# A helical minibinder against a Bacillales nitrous oxide reduction protein

The binder covers a surface made mostly of loops, with a strand residue and a short stretch of helix alongside. Aromatic rings lie among acidic side chains there, offering both nonpolar contact and partners for positive charge. The target is a nitrous oxide reduction protein from Bacillales, and the sequence used may be a single domain of it.

Target sequence: MKQLHVAFIAACAIFLGACSNDTYEPREIQAETDICAICNMSITHVDYAAQSVLKNGDTIVFDDMGCLMAYREEHGDENIGASYIRDFESNAWLNIQDASYVYDSEHWTPMNYGVLAFANEEAAQAFIDETSGELLAYTDLTTFNWGVHEH

Starting binder, 86 residues: DRRVEEAVEELFNYLVREGAEEFPEYVRRVAERYGFSSEQLKELIKGFRKALRENGLMEKYSSAFRKFQVIVRAFRRAAMAREAAQ

A model of the two together, with the target as the first chain:
């Protein structure tokens, strides 16, 4: 009886340890339920959404890349573990620092910032060649005029 | 191009009438049927975007438009490869 209780407790401890190791993983965004941290409105366009996973494990969600960058400008990134944006093509989560970007005011985005994300430069350039826009790296976005920075 | 305009109208009418659920598969069927060149497929994307914008439907169908662009660009890459081989 005592050895069965010890084994059960040890098994629970193993599961608890495993559950604590996957910090900064992106989560699915719930349409109509999740609230954009910048505009304070429900997320309706999940295909364009962004998120930041904080070091404490909480997740902050955004309508698009512009809202995510506005948040980082306002609050800094000290408490952010990782940030993600939907790939325009596959809709997979991309780490914002590894993605390539296309800007054009004519590209539709939920908050009208016109910045779309792609898995690599080749995909981004192919999109530009087929439509329009300017190729940007993540580092270009940190000095990009998001309108929020005009103050 | 008249054929591109016909395809835009066909896609637009289908999306509005039938909704977004089966739209990606319908886009593939239209692209296969018309057999457009790479330049015509570029025109198709521009024309469909214009149709959604002019009718105030881009926000409502933003996900359908994204999927449309992914599909049509794949057809365009195939068309470009065939054209380059000639």
């Amino acid at each position: 009886m005592k050895q069965l209780h010890v084994a059960f407790i040890a098994a629970c401890a193993i599961f608890l340890g495993a559950c604590s190791n996957d910090t900064y993983e992106p989560r699915e965004i719930q349409a109509e339920t999740d609230i954009c941290a910048i505009c304070n409105m429900s997320i309706t366009h999940v295909d364009y959404a962004a998120q930041s996973v904080l070091k404490n494990g909480d997740t902050i969600v955004f309508d698009d890349m512009g809202c995510l960058m506005a948040y980082r400008e306002e609050h800094g990134d000290e408490n952010i573990g990782a940030s993600y944006i939907r790939d325009f093509e596959s809709n997979a989560w991309l780490n914002i620092q590894d993605a390539s970007y296309v800007y054009d005011s004519e590209h539709w985005t939920p908050m009208n910032y016109g910045v779309l994300a792609f898995a690599n430069e080749e995909a981004a350039q192919a999109f530009i060649d087929e439509t329009s826009g300017e190729l940007l790296a993540y580092t270009d976005l940190t000095t990009f005029n998001w309108g929020v920075h005009e103050h | 191009d008249r054929r591109v305009e016909e395809a835009v109208e066909e896609l637009f009418n289908y999306l509005v009438r039938e909704g977004a659920e089966e739209f990606p598969e319908y886009v593939r069927r239209v692209a296969e049927r018309y057999g457009f060149s790479s330049e015509q497929l570029k025109e198709l994307i521009k024309g469909f975007r214009k149709a959604l914008r002019e009718n105030g439907l881009m926000e409502k169908y933003s996900s359908a438009f994204r999927k449309f662009q992914v599909i049509v660009r794949a057809f365009r890459r195939a068309a470009m490869a065939r054209e380059a081989a000639q």

All structures and binding effects here are inferred by computation, not observed in experiments.

The starting binder meets the target mainly through helix 4, which runs past target H45, D47, F88, E89, F127 and E130. The loop before it rests against target W108, and binder R53 in helix 3 pairs with target E106. Each mutant is built on and compared with the reference, meaning the best design up to that point.

## The loop and helix 4

M58Q replaces the loop methionine that lies against target W108. Relative to the reference, predicted binding deteriorates. Glutamine still touches W108, and binder S62 and Q69 pick up target Y48 and F127, but binder R53 loses its hydrogen bond to the target E106 backbone. That loss or the more polar side chain may be responsible in this setting. The substitution is not kept.

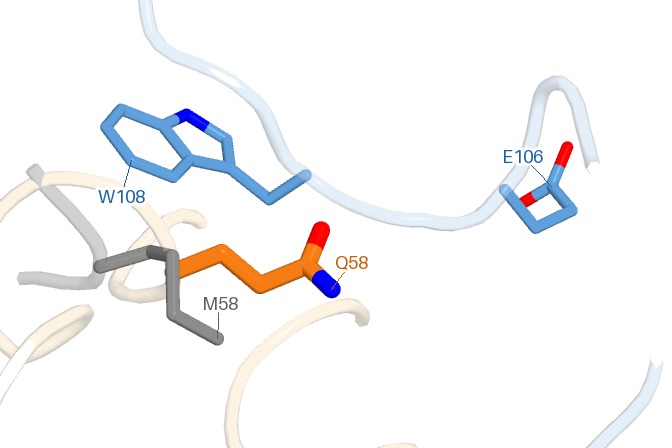
M58Q near target E106 and W108, with the old side chain in gray, the new one in orange and target residues in blue. Dashes in these pictures mark polar contacts in a single prediction; the discussion ignores those that don't recur across predictions.

Q69E changes a helix 4 glutamine that rests on target F88. Modelled binding comes out far weaker than for the reference. Glutamate keeps the F88 contact and is almost the same shape, so charge is the likely problem: target E89 and E130 already make this area acidic.

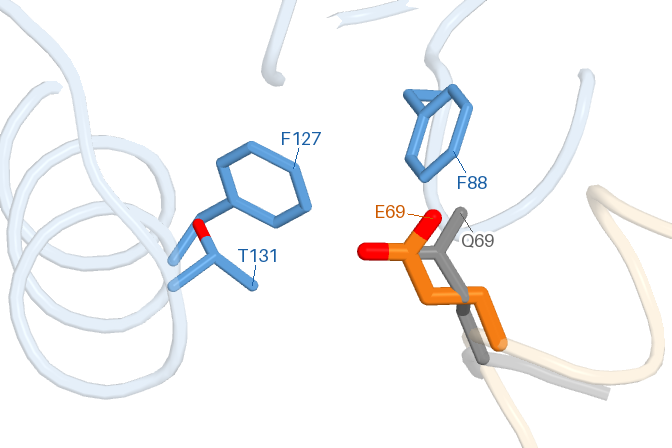
Q69E with target F88, F127 and T131.

The next mutant combines E59A and R66Q. Binder E59, in the loop, touches target W108. R66, in helix 4, lies against target D47, F88 and N91, forming a salt bridge with D47 and a hydrogen bond to the F88 backbone. With both applied, binding is presumably much reduced. The binder has no reliable placement, and the pair cannot show which substitution is responsible.

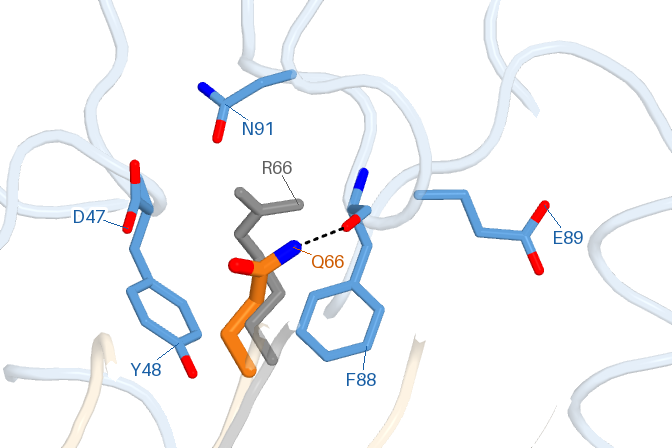
R66Q with target D47, F88 and N91.

R66S changes that arginine, with its bridge to target D47, on its own. Bearing this substitution, the binder is predicted to bind much less strongly, again without a dependable pose. Serine has neither the charge nor the reach of arginine, which probably leaves this part of the interface unanchored.

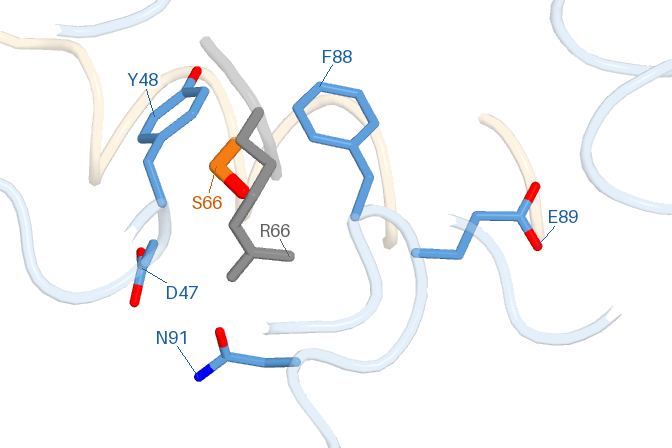
R66S with target D47, F88 and N91.

S62L replaces a helix 4 serine that hydrogen bonds to target H45 and touches W108. Computed binding deteriorates sharply, and the binder's position becomes uncertain. Leucine lacks the hydroxyl and may be too bulky for a site so close to the target's rings.

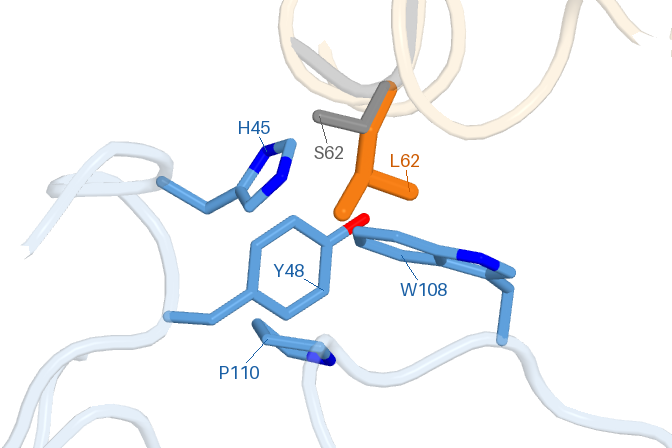
S62L laid onto the earlier design's pose, with target H45, Y48 and W108.

R73K alters a helix 4 arginine that contacts target F127 and E130 and forms a salt bridge with the latter. Predicted binding comes out far weaker, with no trustworthy pose. Lysine preserves the charge, so the broad, flat end of arginine may matter beside the F127 ring.

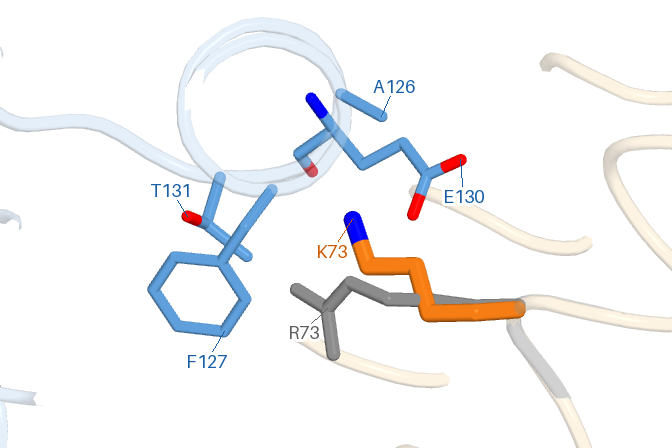
R73K laid onto the earlier design's pose, with target F127 and E130.

R66Y puts an aromatic ring in place of the arginine spanning target D47, F88 and N91. With it applied, binding is presumably greatly reduced, and no clear pose emerges. Tyrosine is large but cannot form the salt bridge, suggesting that bulk alone does not serve here.

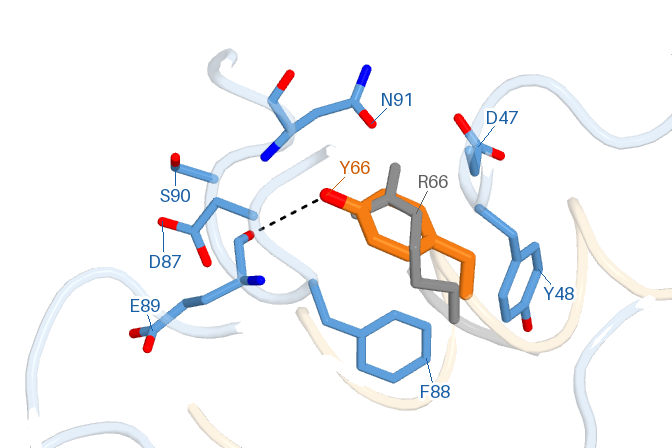
R66Y with target D47, F88 and N91.

S62K and S63V together replace neighboring helix 4 serines, which hydrogen bond to target H45 and D47 respectively. Bearing both, the binder is expected to bind far less strongly. It has no well-defined placement. Both hydroxyls give way to larger groups, and either substitution could be the cause.

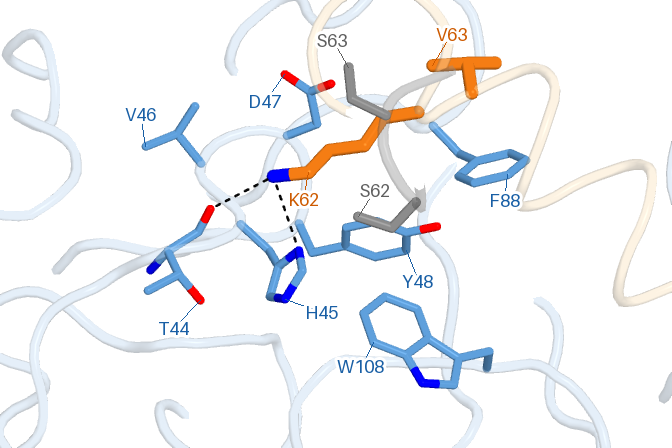
S62K and S63V with target H45, D47 and W108.

V70A trims a helix 4 valine that sits against target E89. Predicted binding deteriorates greatly. Alanine makes no lasting target contact, and binder S63 loses its hydrogen bond to target D47. New contacts from binder R49, R66 and Q69 do not compensate, so valine probably helps seat the helix.

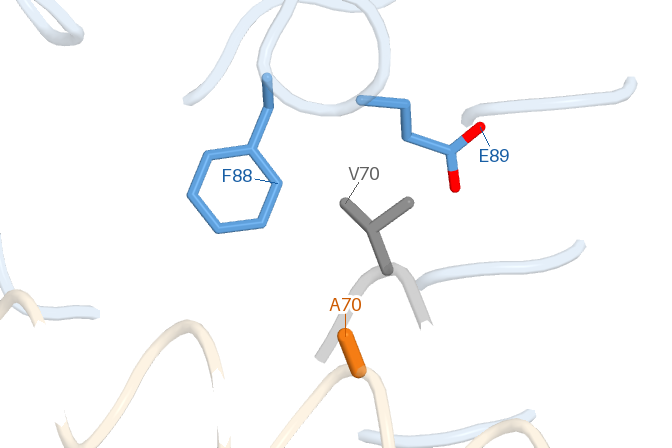
V70A with target F88 and E89.

R73F exchanges the arginine at target F127 and E130 for a ring. Modelled binding comes out weaker, though the drop is smaller than with lysine. Phenylalanine touches both residues and adds target A126, but forms no salt bridge. Together the two mutants suggest that flat shape and charge each contribute.

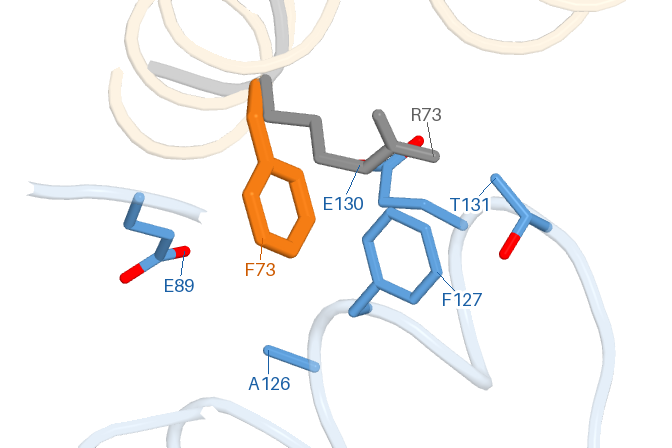
R73F with target A126, F127 and E130.

R66W places the largest aromatic side chain where arginine meets target D47, F88 and N91. With it applied, binding is presumably much reduced. Tryptophan keeps all those neighbors and even the F88 backbone hydrogen bond, but the D47 salt bridge is gone. Elsewhere, binder R53 loses its bridge to target E106, while R77 gains one to target E89 and Q69 bonds to the F88 backbone. The missing charge at position 66 is a likely cause.

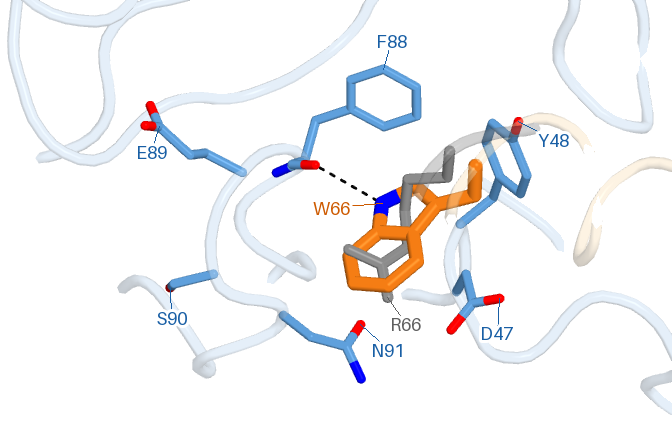
R66W with target D47, F88 and N91.

S62K alone replaces the serine beside target H45 and W108. The binder is predicted to bind much less strongly and has no reliable pose. This substitution is therefore enough to account for the earlier double mutant, leaving S63V unresolved. As with leucine, crowding is plausible. The starting design remains the reference.

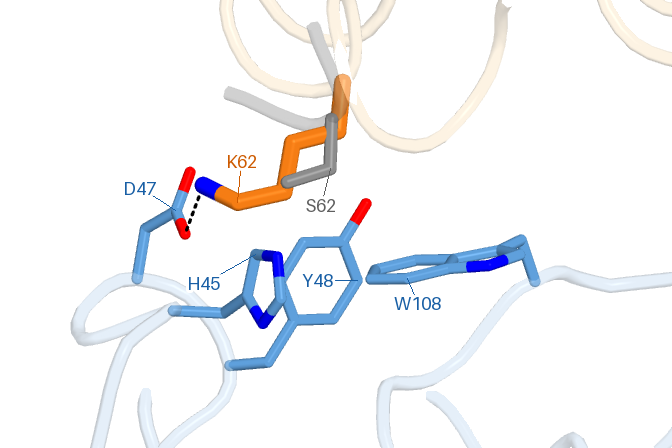
S62K with target H45, Y48 and W108.

## The edge around target F127 and E130

R76L replaces a helix 4 arginine that touches target E130 without forming a salt bridge. Predicted binding improves, and this mutant becomes the reference. Leucine keeps the contact, while binder R73 no longer lies closely against E130. The contacts do not explain the gain.

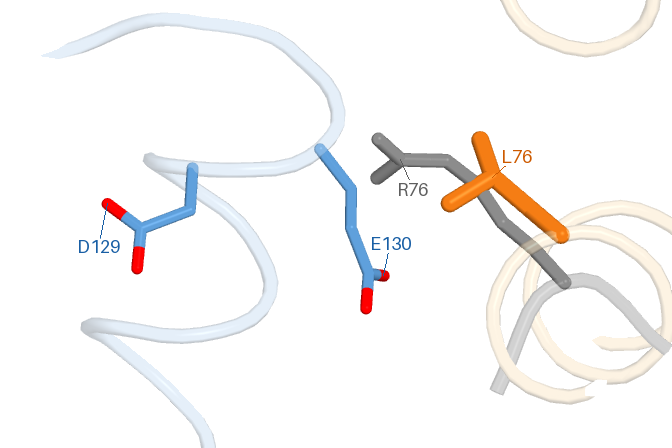
R76L with target D129 and E130.

Q69Y changes the glutamine resting on target F88. Modelled binding comes out stronger, and Y69 is carried forward with L76. Tyrosine contacts target F88, F127 and E130 and hydrogen bonds to E130. Its ring appears to link the aromatic patches, while its hydroxyl suits an acidic neighbor that would repel glutamate. Helix 3 also engages, with binder K46 reaching target E130 and T131 and R49 bonding to target H107. Binder R53 and R66 lose their hydrogen bonds to the target backbone, and R66 keeps its D47 salt bridge with less close packing.

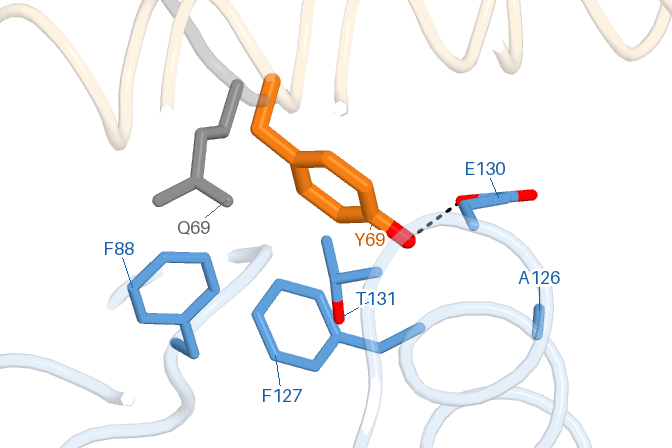
Q69Y with target F88, F127 and E130.

K46R alters the helix 3 lysine now lying against target E130 and T131. With it applied, binding is presumably maintained at about the same level. Arginine instead hydrogen bonds to the backbone of target D129 and E130, apparently an even trade. The reference keeps lysine.

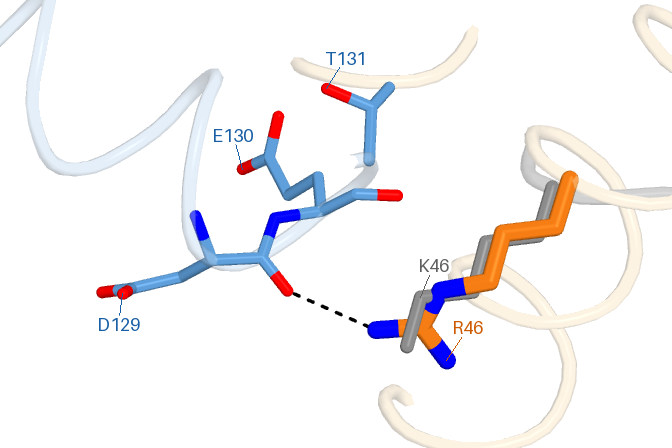
K46R with target D129, E130 and T131.

## The loops bearing target D47 and W108

R66Y is now made in the reference carrying Y69 and L76, where the arginine bridges to target D47 and touches F88 and N91. The binder is predicted to bind far less strongly. This time tyrosine has a defined position against all of these, with a hydrogen bond to the N91 backbone. Binder Y69 loses packing against target E130, and R49 swaps a bond to target S132 for one to the E106 backbone. Once more, added contact seems unable to replace the salt bridge.

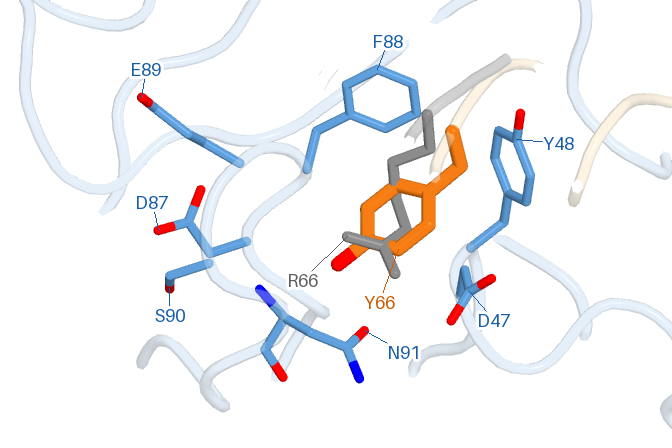
R66Y with target D47, Y48, F88 and N91.

S62V replaces a serine that in this reference touches target Y48 and W108, hydrogen bonds to H45, and bonds through its backbone to Y48. Predicted binding deteriorates. Valine keeps the ring contacts but neither hydrogen bond, and binder K46 and R49 lose target T131 and S132. The penalty is milder than for leucine or lysine in the starting design, consistent with a tight site that favors a small polar residue.

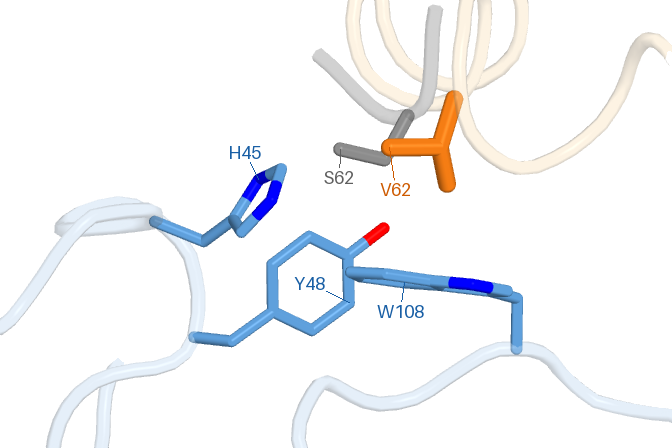
S62V with target H45, Y48 and W108.

## The flanks at target W108 and E130

M58Q and L76R are made together, changing the loop methionine on target W108 and the helix 4 leucine on target E130. Computed binding comes out stronger, and this mutant becomes the reference. Glutamine keeps the W108 contact. The restored arginine touches E130 and now forms a salt bridge with it, while binder R73 loses its packing there.

The bridge is a plausible contributor, but neither substitution is isolated in this background. Both M58 and L76 were preferred before Y69 arrived, so their effects appear to depend on the surrounding residues.

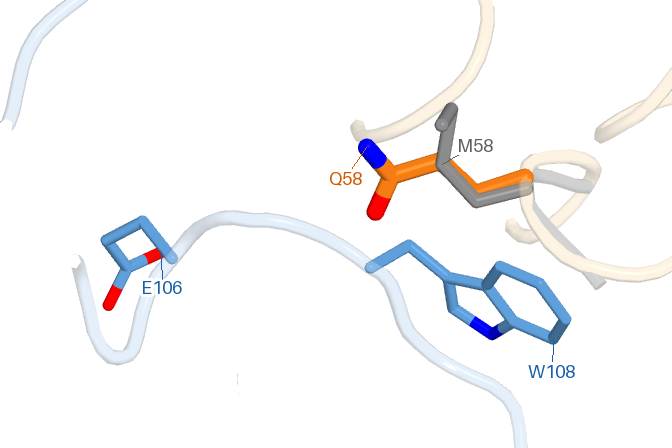
M58Q with target E106 and W108.

K42A and R76Y replace two basic residues that touch target E130, the helix 3 lysine and the salt-bridged helix 4 arginine. With both applied, binding is presumably much reduced. Alanine hardly reaches E130, and tyrosine touches it without a salt bridge. Removing positive charge around this glutamate may explain the drop, though the two effects cannot be separated. The reference stands.

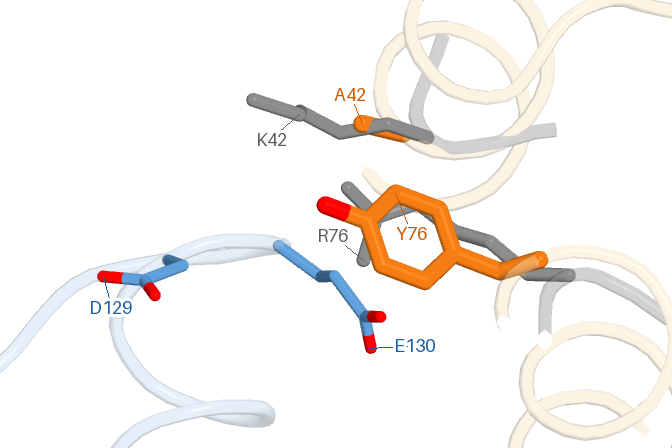
R76Y and K42A with target D129 and E130.

## The interface as a whole

The best design is the mutant from M58Q with L76R. It differs from the start only by M58Q and Q69Y, since position 76 has returned to arginine. Its predicted binding is far better than that of the starting binder, and its interface is modelled with confidence.

Final binder: DRRVEEAVEELFNYLVREGAEEFPEYVRRVAERYGFSSEQLKELIKGFRKALRENGLQEKYSSAFRKFYVIVRAFRRAAMAREAAQ

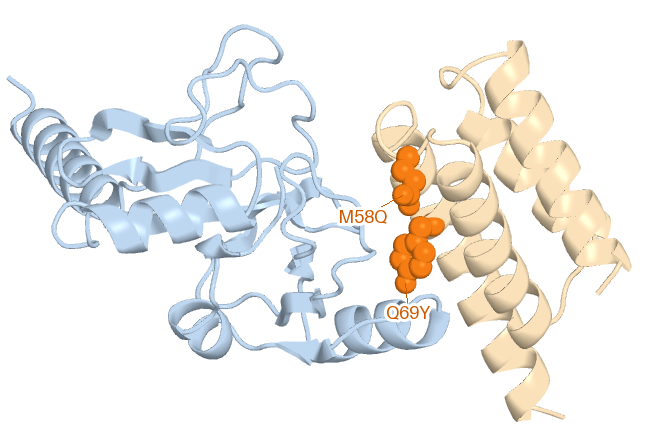
The whole final complex, with the target in pale blue, the binder in pale orange and side chains that differ from the start as orange spheres.

The predictions favor a helix 4 anchored by R66, whose charge meets target D47 while its length lies along F88 and N91. They favor tyrosine at 69, joining target F88 and F127 and hydrogen bonding to E130, and valine over alanine at 70, against target E89. Position 62 suits a small, polar serine beside target Y48 and W108, with binder S63 bonding to D47 next to it.

Around this core, the favored design sets basic residues against the acidic rim: binder K42, K46 and R76 at target E130, and R77 at target E89. Lysine and arginine are about equivalent at 46. Arginine is preferred at 73 in the starting design, although it is not among the final contacts. The choices at 58 and 76 depend on context and need checking together.

The predictions argue against uncharged residues at 66, however well they pack, an acid at 69, larger side chains at 62, trimming position 70, and removing the charges at 42 and 76 together.